Mutating a nanobody against a bacterial polymer-forming cytoskeletal protein

The binder covers two strands and their adjoining loops near the C-terminal end of the target, a bacterial polymer-forming cytoskeletal protein. This surface mixes hydrophobic valine and isoleucine side chains with lysines and small polar residues.

Target sequence: MSMSPEEKKPVTETSLTKALSRLGQNLIIDGTISGSDDLELAGNFSGKIDLPLHDLSIQKTARVKAEIKAKNVFIHGELDGKLQAERVVIGETGRFSGELIASKVSIQNGARFKGQIKISKDYQP

Starting nanobody: EVQLLESGGGEVQPGGSLRLSCAASGFTFSSSVMSWYRQAPGKQREWVSTITKGGTAFYAESVKGRFTISRDNAKNTLYLQMSSLRAEDTAVYYCAKSPDNDVYIGDEGGDFAYWGQGTLVTVKP

Structure prediction before any mutation:
Amino acid sequence: MSMSPEEKKPVTETSLTKALSRLGQNLIIDGTISGSDDLELAGNFSGKIDLPLHDLSIQKTARVKAEIKAKNVFIHGELDGKLQAERVVIGETGRFSGELIASKVSIQNGARFKGQIKISKDYQP
Amino acid sequence: EVQLLESGGGEVQPGGSLRLSCAASGFTFSSSVMSWYRQAPGKQREWVSTITKGGTAFYAESVKGRFTISRDNAKNTLYLQMSSLRAEDTAVYYCAKSPDNDVYIGDEGGDFAYWGQGTLVTVKP
Repeated sequence: MSMSPEEKKPVTETSLTKALSRLGQNLIIDGTISGSDDLELAGNFSGKIDLPLHDLSIQKTARVKAEIKAKNVFIHGELDGKLQAERVVIGETGRFSGELIASKVSIQNGARFKGQIKISKDYQP
Repeated sequence: EVQLLESGGGEVQPGGSLRLSCAASGFTFSSSVMSWYRQAPGKQREWVSTITKGGTAFYAESVKGRFTISRDNAKNTLYLQMSSLRAEDTAVYYCAKSPDNDVYIGDEGGDFAYWGQGTLVTVKP
């Protein structure tokens, strides 16, 4: 007697809902974040963030000291550390200090940057 | 009306040098972010170098150490000093003005509205 196989439906890009995690401005976190969500981070974070296929938004209130790997990174708050991404945007309120490796970088007028930028087309998620 | 006029292209032997100029008008040059791009026949336009209003320069890895971007705000002129030229440097070189005084590094310039008509650099095989 066999059980019926479960039907697996194909998942298309248009049917995927990108999951989004939000960490609020009153959080203080020390640790490692990894997974498959896009992340909005508004609080204080120290440690590592490994979201190689997903987006990271560091909100205006955030104070982050971390090693980060993410696909697209948007910096509106403070980030100190090492960042590896496909694309980085340092917004007009953003402050970055440290090492940045990306395929594309934009620095909006008003942003602050200190450290090194290396352009590398070899982003490996 | 923004105008950008490149000059200084020509034929050169491998290992040779050229200095490109871009005469700018129609905007406040001293507060602008300026870039050089190049396009070889049959290839996509590629980023070469960017200089901020404060004179901080960024370079594509392929030209780092051989090319120097500079600006003369009194003459409203952007420069690219090219040395140790190689056959791979053969391209039409374009001067470009960044939108909104934002810094773009590694970008293909897809959002840029203001370009010169280009000056051809040919490095003989």

Numbering is sequential along each chain rather than by an antibody scheme. Every structure here is modeled, and every statement about binding is a prediction drawn from those models, not a measurement.

At the start, the binder's CDR3 loop runs along a target strand, with Val103 and Ile105 making backbone hydrogen bonds to target Ile107 and Val105, respectively. Binder framework residue Trp47 rests against target Ile119.

The first mutant changes aspartate 102 to threonine and glycine 106 to leucine, both in CDR3, and is predicted to weaken binding greatly. Binder Asp102 had leaned on target Gln108 and hydrogen-bonded to the backbone of target Asn109, while the Gly106 backbone bonded to target Lys121. The mutant cannot be placed reliably, and the two effects cannot be separated here.

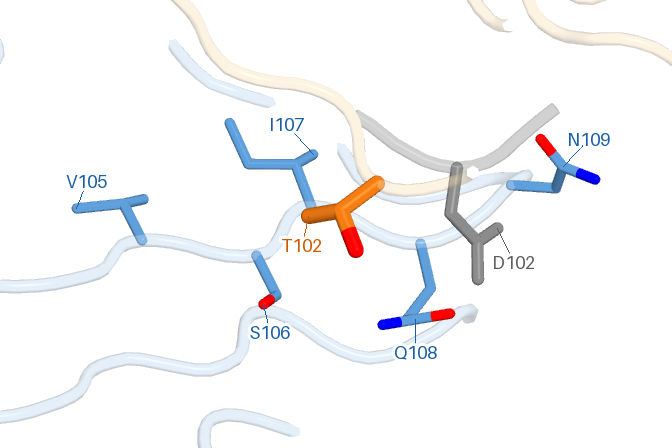
Aspartate 102 to threonine, with the old side chain gray, the new one orange, and target Val105 through Asn109 blue. These views use one predicted model apiece and draw its polar contacts as dashes; a bond that most other predictions lack is treated as absent in the text.

Changing CDR3 aspartate 107 to alanine underperforms badly in silico. The aspartate only grazed target Lys104, whereas the alanine makes a backbone hydrogen bond with target Ser103. Binder Phe58 and Val103 also gain hydrophobic contacts, so the contacts do not explain the loss.

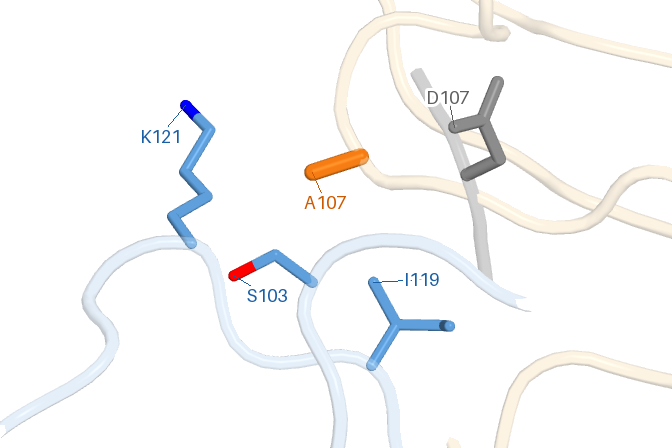
Aspartate 107 to alanine near target Ser103, Ile119 and Lys121, with the old binder overlaid on the new pose.

Isoleucine 105 to threonine, in CDR3, is predicted to weaken binding sharply. The isoleucine lay against target Ile119, and the mutant has no dependable pose. A smaller, polar side chain probably suits this hydrophobic patch poorly.

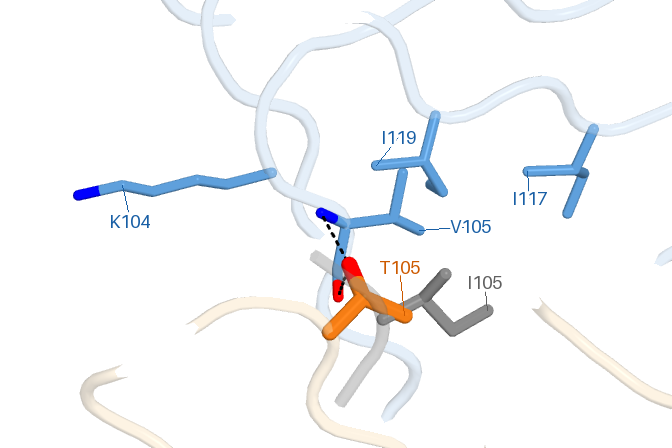
Isoleucine 105 to threonine, with target Lys104, Val105, Ile117 and Ile119.

In CDR2, phenylalanine 58 to tryptophan outperforms the starting design in silico. Phenylalanine scarcely reached target Ile117, while tryptophan settles against it, suggesting that the larger ring closes a gap. This mutant becomes the best design so far.

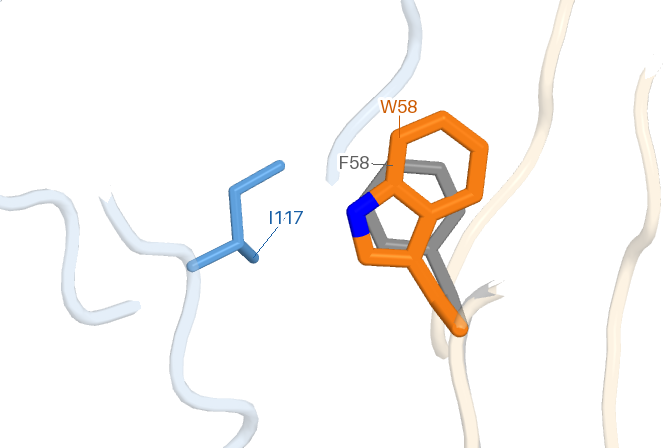
Phenylalanine 58 to tryptophan, beside target Ile117.

With Trp58 in place, CDR3 glycine 106 to leucine is predicted to weaken binding substantially. In the parent model the glycine only brushes target Ser103, Lys104 and Ile119. Leucine presses on target Lys104, the binder shifts, and its Trp58 picks up target Phe113. There may be too little room for a bulky side chain, which would also fit the first mutant.

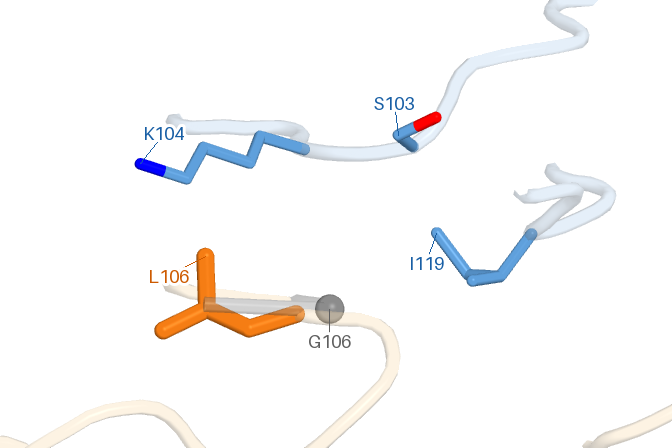
Glycine 106 to leucine, with target Ser103, Lys104 and Ile119.

Two CDR3 mutations, asparagine 101 to glycine and glutamate 108 to aspartate, together are predicted to strengthen binding. Position 101 skims target Asn109 before and after. Neither residue at 108 holds a steady contact, although Glu108 formed a salt bridge with target Lys104 in the starting model. The visible gain is a hydrogen bond from the backbone of binder Asp100 to target Asn109. Glycine may let the loop bend to make it, but neither mutation is tested alone. Both join Trp58 in the best design so far.

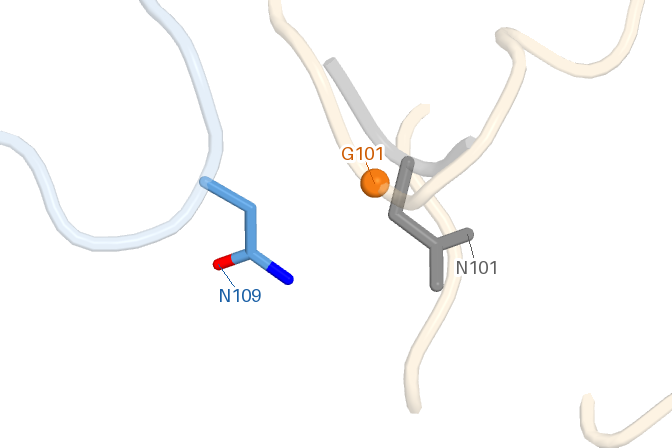
Asparagine 101 to glycine, beside target Asn109.

Aspartate 102 to glycine underperforms the best design so far in silico. The contact with target Gln108 and the hydrogen bond to the target Asn109 backbone give way to faint touches on target Ile107 and Asn109. Binder Asp100 loses its bond too. Although binder Ile105 gains contacts, the aspartate seems to matter more as an anchor for this end of CDR3.

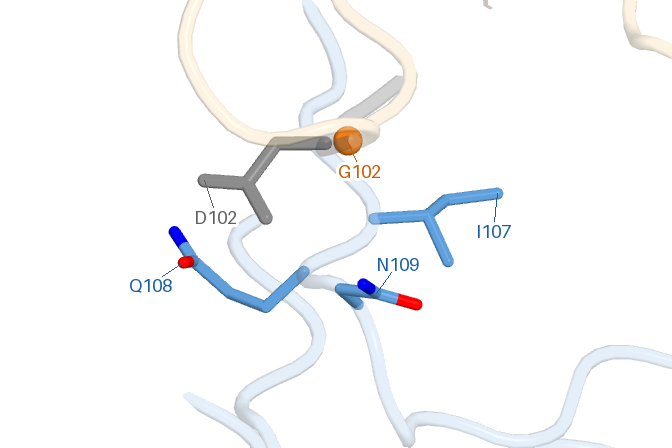
Aspartate 102 to glycine, with target Ile107, Gln108 and Asn109.

Phenylalanine 112 to tyrosine, further along CDR3, is predicted to weaken binding greatly. Neither ring keeps a steady contact with the target, so the interface offers no explanation for the cost of the added hydroxyl.

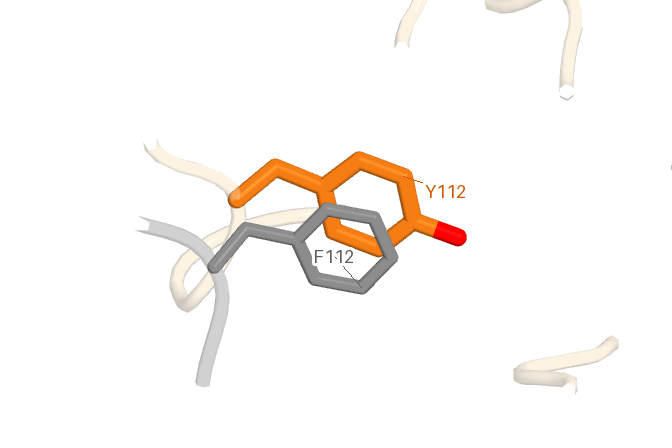
Phenylalanine 112 to tyrosine, with no target residue near enough to draw.

Changing CDR2 tryptophan 58 to leucine underperforms by a wide margin in silico. Leucine meets target Phe113 instead of Ile117. Binder Trp47 now reaches target Ile117, and binder Gln44 and Asp107 reach target Lys121, but the Asp100 hydrogen bond is lost. The broad tryptophan ring may help seat the whole binder.

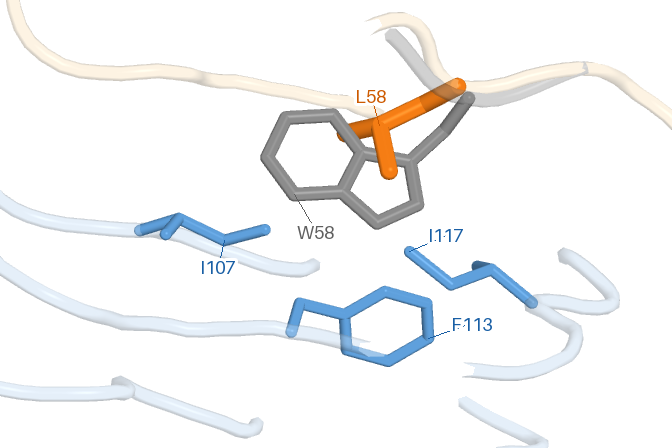
Tryptophan 58 to leucine near target Ile107, Phe113 and Ile117, with the old binder overlaid on the new pose.

Tryptophan 58 to lysine, combined with CDR3 valine 103 to methionine, is predicted to weaken binding severely. The tryptophan had covered target Ile117, and the valine had met target Ile107 through both backbone and side chain. No trustworthy pose emerges. A charge on a hydrophobic patch could be responsible, as could the loss of a strand-favoring valine.

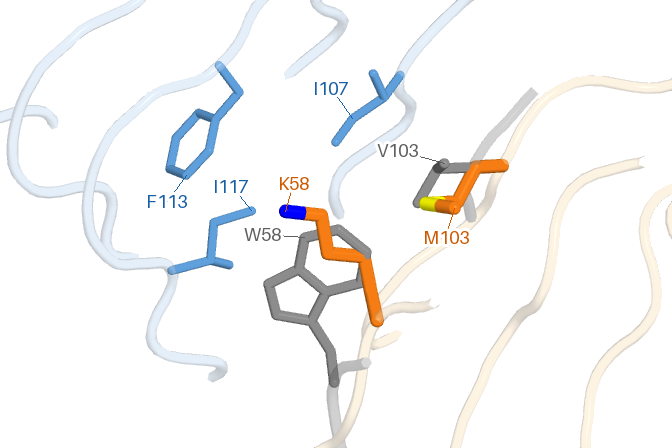
Valine 103 to methionine and tryptophan 58 to lysine, with target Ile107, Phe113 and Ile117.

The mutant pairing aspartate 102 to asparagine with isoleucine 105 to valine underperforms heavily in silico. Both new residues keep their predecessors' contacts, yet binder Asp100 loses its bond to target Asn109. The missing charge or the shorter hydrophobic side chain may matter, but the pair leaves this unresolved.

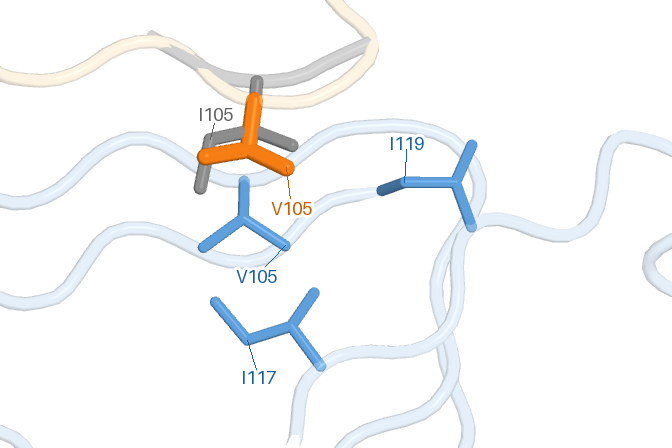
Isoleucine 105 to valine, with target Val105, Ile117 and Ile119.

Glycine 101 to tyrosine with aspartate 102 to leucine is predicted to weaken binding greatly. The original pair sat by target Gln108 and Asn109, and the mutant's placement is too uncertain to read contacts from. Two bulky side chains plausibly fit poorly beside this polar loop.

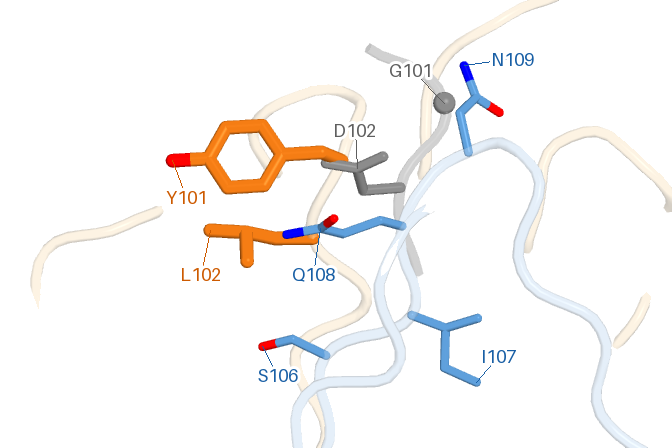
Aspartate 102 to leucine and glycine 101 to tyrosine, with target Ser106 through Asn109.

Isoleucine 105 to leucine outperforms the best design so far in silico. Leucine keeps the backbone bond to target Val105 and the contact with target Ile119, and also nestles against target Val105 and Ile117. It has the same size as isoleucine but branches further from the backbone, which apparently helps it span both strands. This mutation is carried forward.

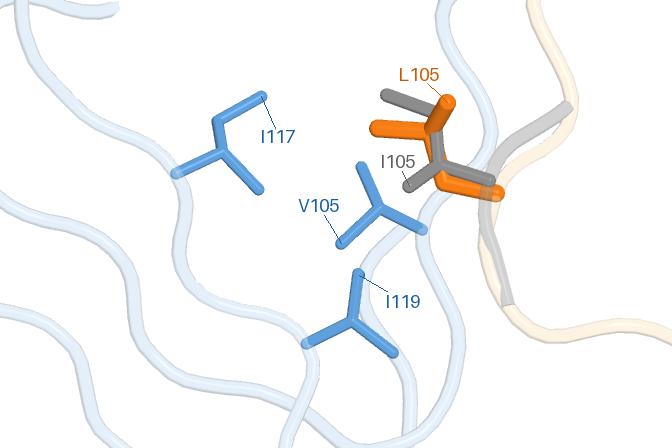
Isoleucine 105 to leucine, with target Val105, Ile117 and Ile119.

Aspartate 102 to leucine, on its own, is predicted to weaken binding sharply. Leucine lies against target Gln108 and Asn109, but its side chain cannot hydrogen-bond to the target backbone. A new contact between binder Glu61 and target Lys118 does not compensate. As with glycine here, losing the polar anchor is the likely cost.

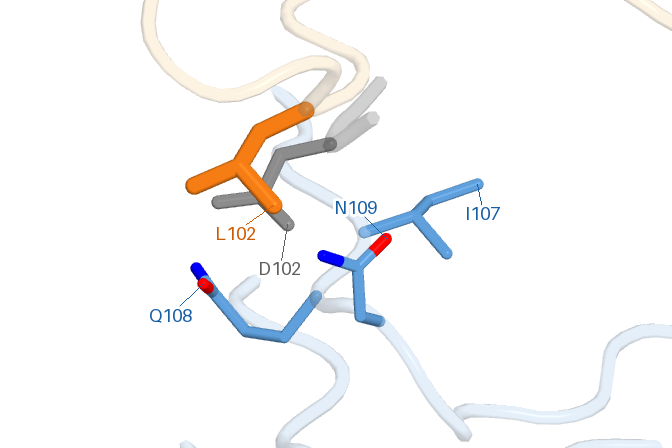
Aspartate 102 to leucine, with target Ile107, Gln108 and Asn109.

Tryptophan 58 to methionine, together with CDR3 tyrosine 104 to isoleucine, underperforms badly in silico. Methionine loses hold of target Ile117, and where tyrosine rested on target Ser106, isoleucine only skims the strand. Binder Asp107 and Asp111 gain salt bridges to target Lys104, but these appear not to offset the loss of one or both rings.

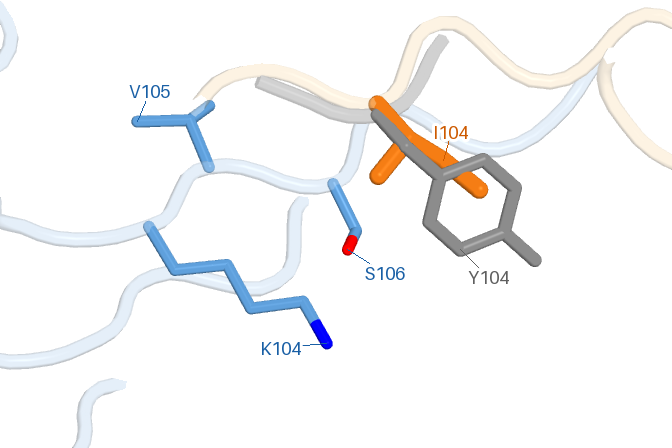
Tyrosine 104 to isoleucine, with target Lys104, Val105 and Ser106.

The best design overall carries phenylalanine 58 to tryptophan, asparagine 101 to glycine, isoleucine 105 to leucine and glutamate 108 to aspartate. It far outperforms the start in silico, and its interface is modeled with confidence.

Final nanobody: EVQLLESGGGEVQPGGSLRLSCAASGFTFSSSVMSWYRQAPGKQREWVSTITKGGTAWYAESVKGRFTISRDNAKNTLYLQMSSLRAEDTAVYYCAKSPDGDVYLGDDGGDFAYWGQGTLVTVKP

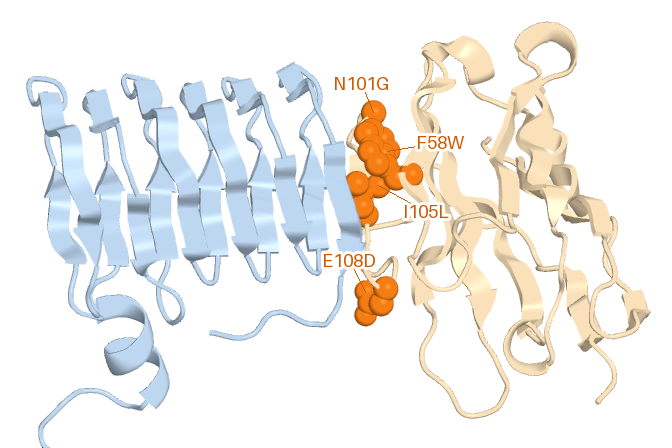
The whole final complex, with the target pale blue, the binder pale orange, and side chains that differ from the start as orange spheres.

Against this target, the predictions favor a CDR3 that pairs its backbone with target Val105 and Ile107 while hydrophobic side chains cover the strands. Leucine is preferred at binder 105, reaching target Val105, Ile117 and Ile119, and tryptophan at binder 58, over target Ile117. Binder Trp47, Val103 and Tyr104 complete this cover, though none is mutated alone. Beside target Gln108 and Asn109, the predictions favor a hydrogen-bonding aspartate at binder 102, supported by the Asp100 backbone. Binder Gly101 and Asp108 are favored as a pair, and glycine at 106, whose backbone bonds to target Lys121.

In the binder, the predictions disfavor a polar residue at 105, bulk at 106, smaller nonaromatic residues at 58, and side chains at 102 that cannot hydrogen-bond. They also favor keeping Asp107 and Phe112, although these touch the target little or not at all. Extra contacts alone are a poor guide, since several mutants gain them and are still predicted to bind much more weakly.